A tyrosine flanked by two tryptophans marks the binding site on this target, an NlpC/P60 domain-containing protein from Leuconostoc. All structures and outcomes here are computed predictions, untested by experiment.

Target: MIDNWLDIALAQLGKKYRSSGAFVAFVMNASQKQPVNQTGDWSSEIIDLTHEVYQISPVPESSPGDLLFWGIAQQPYSVGIYVGGAHYIAVNEKDATVQVQTLTHNWYPTFSGSTS

Starting minibinder: GEIHFHVVVRVREKNGKLKVQIVIDRIEEDEYGYRHAQALKVFKAKSVEEVKKIAKKVKKIVKEIKEEGYEVNLRQEIDVENPDEFRAIFADV

Co-folded model of the target and the binder:
Amino acid sequence: MIDNWLDIALAQLGKKYRSSGAFVAFVMNASQKQPVNQTGDWSSEIIDLTHEVYQISPVPESSPGDLLFWGIAQQPYSVGIYVGGAHYIAVNEKDATVQVQTLTHNWYPTFSGSTS
Amino acid sequence: GEIHFHVVVRVREKNGKLKVQIVIDRIEEDEYGYRHAQALKVFKAKSVEEVKKIAKKVKKIVKEIKEEGYEVNLRQEIDVENPDEFRAIFADV
């Protein structure tokens, strides 16, 4: 049985991360038997996550567990994990804690990446 | 389609060195409801003095964007020992 990494992501609620990319990288590493490479380079942190997804798709086609990305693919600046029902898990920018958040018109991701 | 803007300020300290990226993205919704981003401006800085100069440019650009009737969403991801200094610089954006 493969564990659903959404359970791992939900276990992080309220915890602090230095960035949205660091949170998602943790979830991916904790959910996989082999670690995902982390460069530690701020500029490539989220770009490296785009290389770990199977398929890039428009956000309305997302399934729970998919990654949501903000920005152009060459320069993404935020990432979260879609949980369905117009909700996602991501680092809250105001206090750096992991929160369940709602997709809103003013802060809507530009593409998604499948994880299964 | 509908157009709005993201202003994103990312600041961190790596190996004792400051790294700053500030992005102004134009977001356009197409006829199918999908959103597309275009990086209108990308600024980089390595000092607080450079950040203050960039902030003046960003505030001017944001003012022009808002005067044209567009919405701007500011987000900040600040990971340094003293984050309040940087938050103050962009408080009015």

The 93-residue binder presents four strands to the site. Its H6, V8, R10, V23 and D25 surround that tyrosine, target Y77, while its first strand also reaches target W42 and W107. This design is the current lead until a variant scores above it.

In the first trial, A39H leaves predicted binding unchanged. The alanine, on strand 3, only grazes target I72, whereas histidine rests against it and hydrogen-bonds to target Q75. Binder V23, A37 and V42 lose packing, however, which may cancel the gain. The swap is not kept.

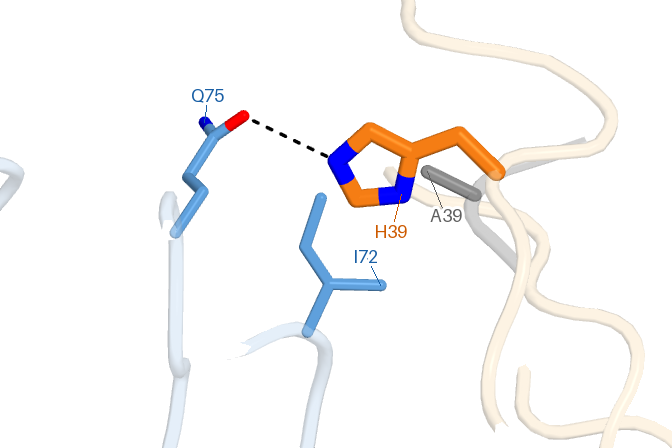
A39H beside target I72 and Q75, with the old side chain gray, the new one orange and target residues blue. These views use one predicted model apiece and draw its polar contacts as dashes; some don't hold up in repeat predictions, and the text doesn't count them.

A37L, on the same strand, is predicted to be very harmful. Alanine fits against target G71 and T110, and with leucine the binder can no longer be placed reliably. There is probably too little room for a larger side chain.

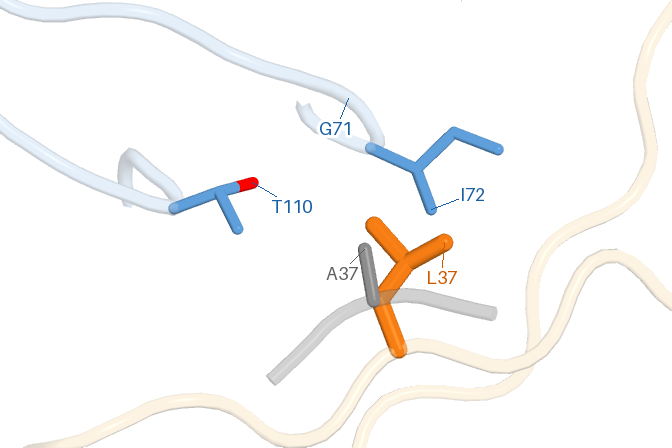
A37L with target G71, I72 and T110.

Pairing R10H on strand 1 with V23A on strand 2 sharply reduces predicted binding. Both original residues lie against target Y77, and the arginine also meets target W42. The variant has no dependable pose. Shorter side chains may leave these rings poorly covered, though either swap could be responsible.

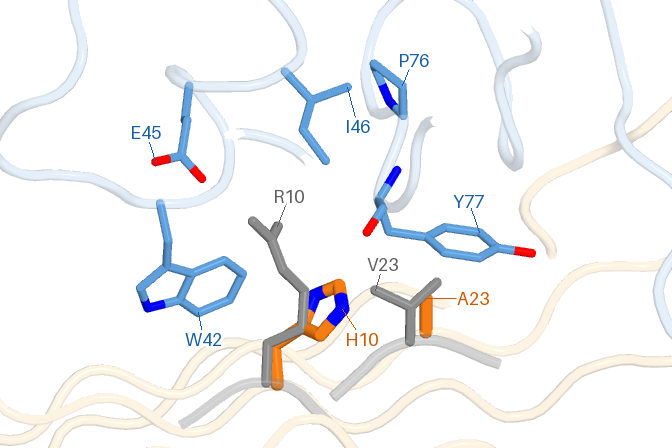
R10H and V23A near target W42 and Y77.

R35E with D79I scores far below the current lead. On strand 3, binder R35 hydrogen-bonds to target H105 and leans on target Y108; on strand 4, binder D79 touches target R18. Reversing one charge and removing another leaves the binding mode uncertain, and the two effects cannot be separated.

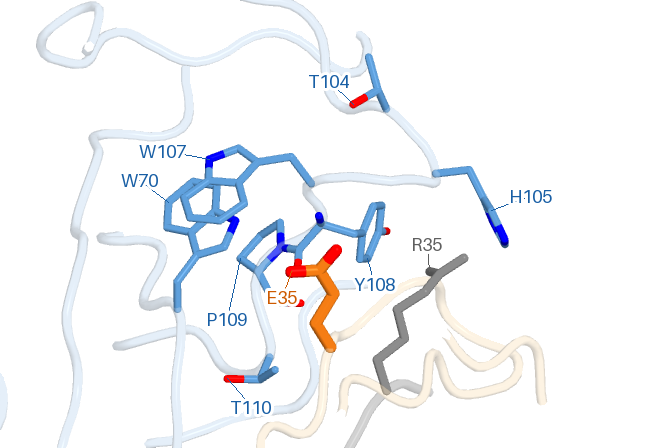
R35E laid onto the earlier pose, near target H105 and Y108.

With R12K on strand 1, the binder is predicted to bind much more weakly. The arginine lies against target W42, despite the like charge of target R18 nearby. Lysine keeps the charge but yields no convincing complex, suggesting that arginine's reach or flat guanidinium group suits the tryptophan.

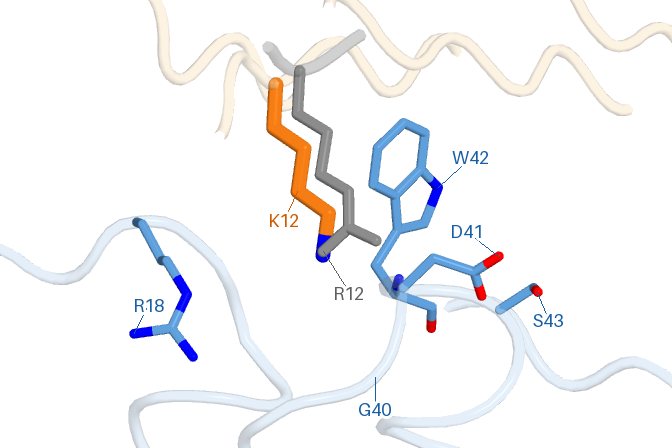
R12K with target R18 and W42.

The modelled interface deteriorates badly under Y34S and N73R. Binder Y34, on strand 3, covers target P58 and P60 and hydrogen-bonds to target E61, while binder N73, on strand 4, bonds to the backbone of target N106. No reliable pose remains, perhaps because serine cannot cover the prolines or arginine is too long for that backbone bond.

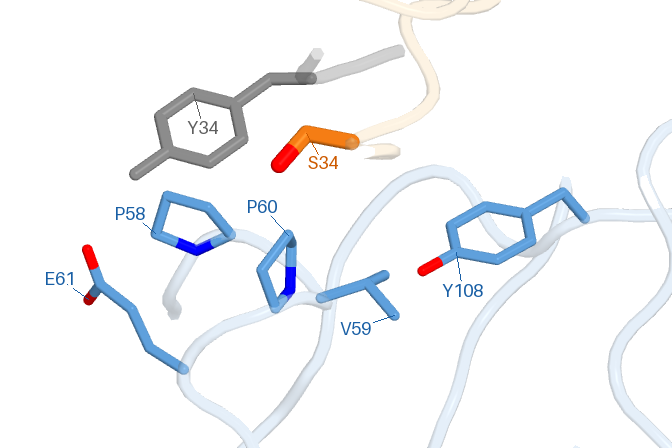
Y34S laid onto the earlier pose, near target P58, P60 and E61.

H4R alone greatly reduces predicted binding. This strand 1 histidine nestles against target N106, where a long, charged arginine may not fit. The variant's placement is too uncertain to show new contacts.

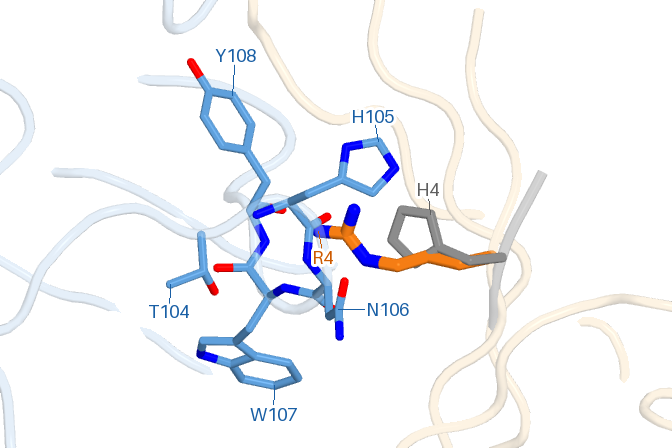
H4R laid onto the earlier pose, near target H105 and N106.

Together, the strand 1 swaps H6V and R12F are predicted to be severely harmful. Binder H6 touches target W107 and hydrogen-bonds to target Y77 and the N106 backbone, bonds a valine side chain cannot make. Phenylalanine meanwhile replaces the arginine against target W42. With no trustworthy pose, either change could be the cause.

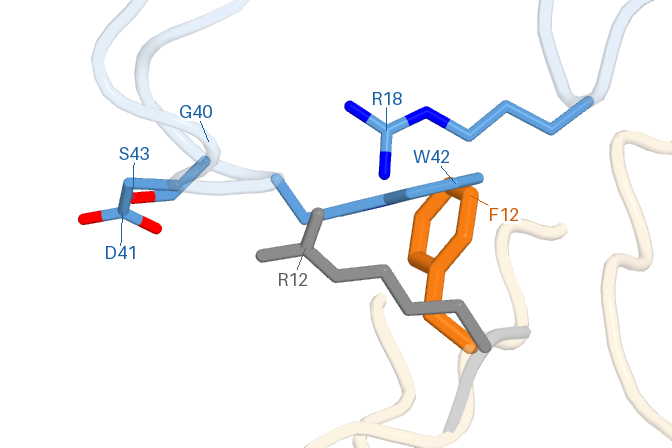
R12F laid onto the earlier pose, near target R18 and W42.

R35Y greatly improves predicted binding and becomes the current lead. Tyrosine preserves the hydrogen bond to target H105 and the contact with target Y108, and extends to target T110. Binder H4 gains a bond to the backbone of target H105 as binder E2 lets go of that residue. An uncharged hydrogen-bonding side chain appears to suit this patch better than arginine.

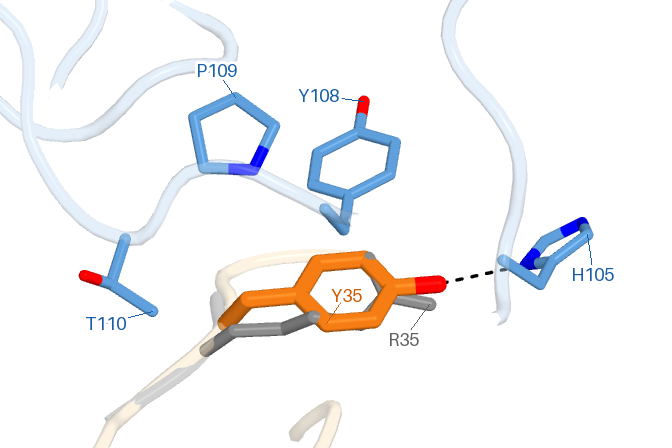
R35Y with target H105, Y108 and T110.

A trial of I27V and E77Q scores far below the current lead. On strand 2, the shorter valine nearly loses touch with target T110. On strand 4, glutamine leaves target S19 and the S20 backbone to bond with target E93 and the Y77 backbone. These new bonds apparently do not offset the losses, though neither swap is tested alone.

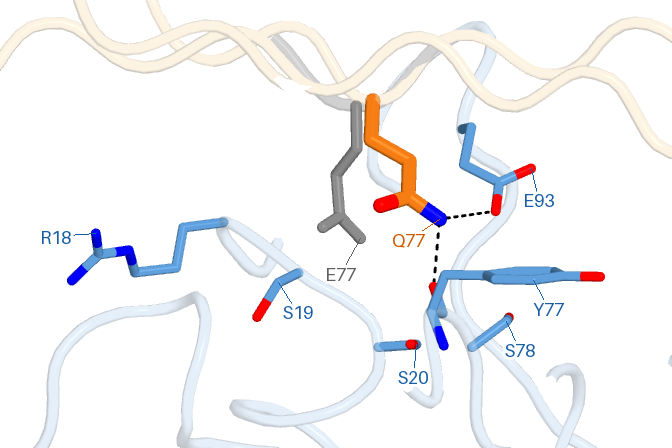
E77Q among target S19, S20, Y77 and E93.

With V23I and A39L, the design is predicted to bind more tightly, and both swaps are carried forward. Isoleucine keeps valine's contact with target Y77 and adds target Q75, while leucine settles against target I72 and Q75, which alanine hardly reaches. Fuller nonpolar packing is the likely reason, with each swap's share unknown.

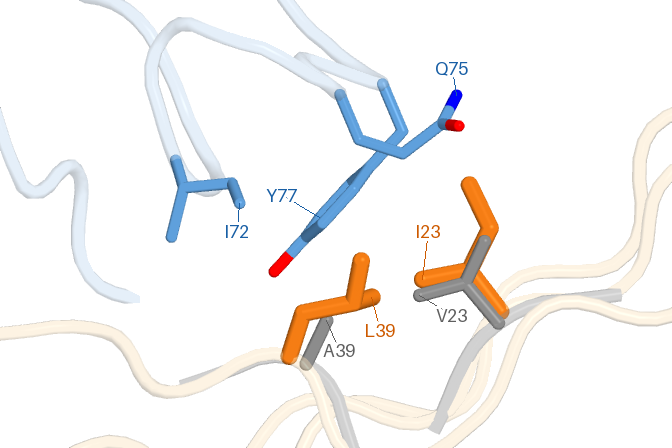
V23I and A39L with target I72, Q75 and Y77.

Y35Q with L39Q is predicted to be harmless, and the current lead stays. Like tyrosine, binder Q35 bonds to target H105 and touches target Y108, and it adds a bond to the H105 backbone. Binder Q39 remains against target I72 and trades packing on target Q75 for a hydrogen bond. An aromatic ring thus seems dispensable at binder position 35, at least in this pairing.

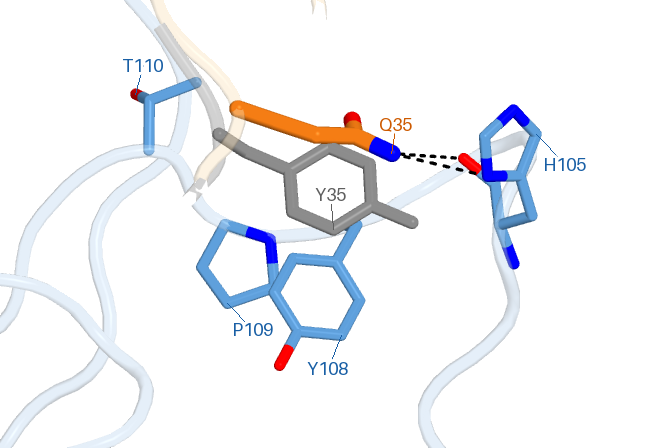
Y35Q with target H105 and Y108.

The modelled interface improves with R10Q and V20A, which both join the current lead. Glutamine stays against target W42 but bonds to the backbone of target Y77, whereas arginine bonds to that of W42. Binder position 20, on strand 2, only brushes W42 before and after. Elsewhere, binder Q21 gains a hydrogen bond to target S43, binder R75 forms a salt bridge with target E93, and binder E77 moves from target S19 and S20 to E93. This rearranged polar network may explain the pair's gain.

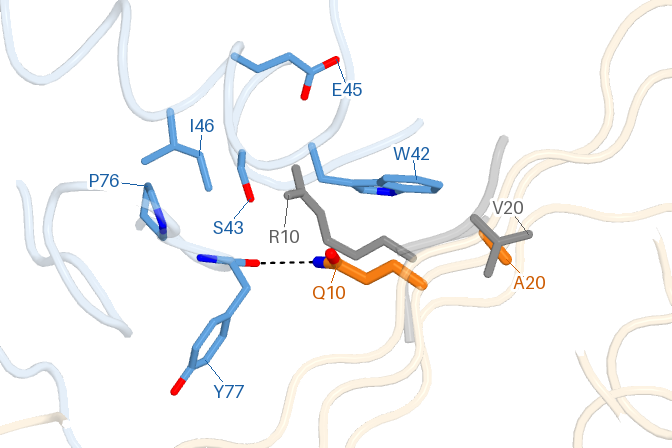
R10Q and V20A near target W42, S43 and Y77.

Predicted binding is heavily reduced by I23M with R75V. Methionine keeps isoleucine's partners, and the strand 4 valine still touches target E93 and W107 but cannot form arginine's salt bridge. Binder D25 also loses its hydrogen bond to target Y77, and binder V8 and V42 lose packing. The missing charge is a plausible cause, although methionine may contribute.

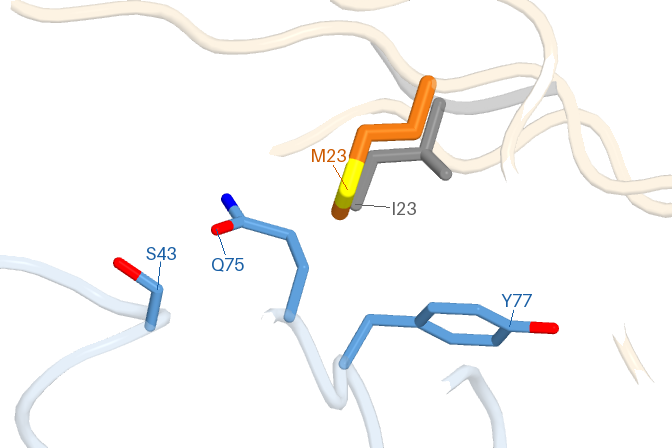
I23M with target Q75 and Y77.

Combining H6V with A37K is predicted to be very harmful. Valine retains contact with target W107 but forfeits histidine's hydrogen bonds. Lysine bonds to target T110 and the Y108 backbone, yet gives up alanine's fit against target G71. Either loss could outweigh the new bonds.

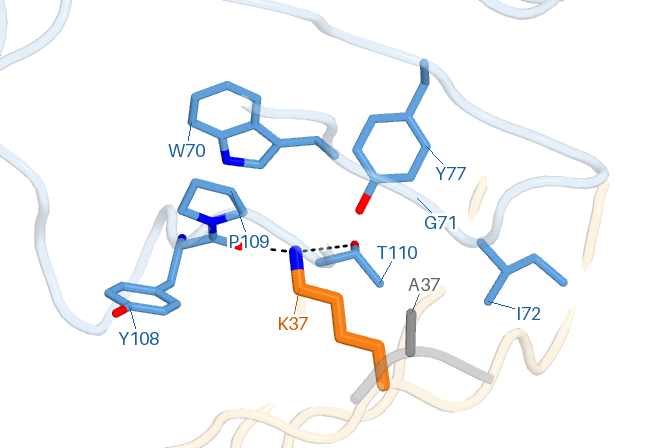
A37K with target G71, Y108 and T110.

Y32H and R87Y together score level with the current lead and are not kept. Binder position 32, in a loop, has no lasting target contact in either form. On helix 2, tyrosine drops arginine's hydrogen bond to the backbone of target K94, so that bond seems to matter little.

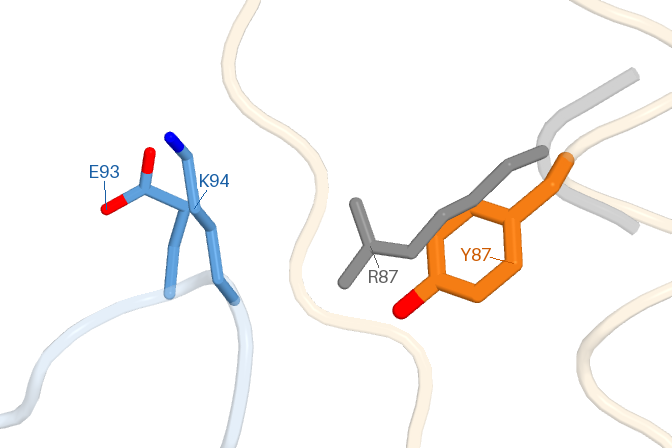
R87Y near target E93 and K94.

Predicted binding is unchanged by K19I on strand 2, so the current lead stands. Isoleucine rests against target W42, which lysine only skims. The contacts do not explain why this brings no benefit.

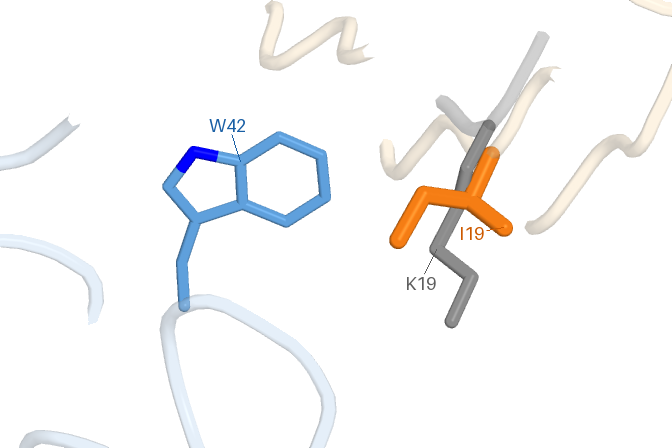
K19I beside target W42.

The best design overall carries R10Q, V20A, V23I, R35Y and A39L. It scores far above the start, with a confidently modelled interface.

Final sequence: GEIHFHVVVQVREKNGKLKAQIIIDRIEEDEYGYYHAQLLKVFKAKSVEEVKKIAKKVKKIVKEIKEEGYEVNLRQEIDVENPDEFRAIFADV

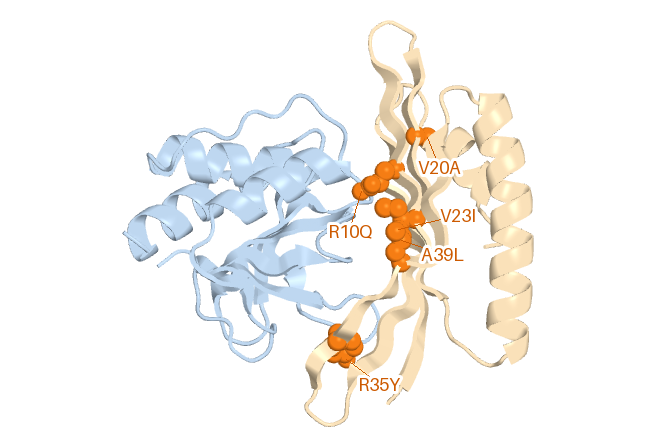
The final complex, with the target pale blue, the binder pale orange and side chains that differ from the start as orange spheres.

The predictions favor a binder that surrounds target Y77 with hydrogen bonds from H6, Q10 and D25 and nonpolar packing from V8 and I23. Along target H105 to Y108, they favor binder H4, N73 and an uncharged hydrogen-bonding residue at 35, either tyrosine or possibly glutamine. The best model also holds binder R12 against target W42, binder Y34 over target P58 and P60, and binder R75 beside target E93, although the evidence for Y34, N73 and R75 comes only from paired swaps. Binder positions 19, 32, 39 and 87 tolerate the alternatives tried. The predictions argue most clearly against a bulky replacement for binder A37, lysine at 12 and arginine at 4, and more tentatively against removing the hydrogen bonds of binder H6 or the charge of binder R75.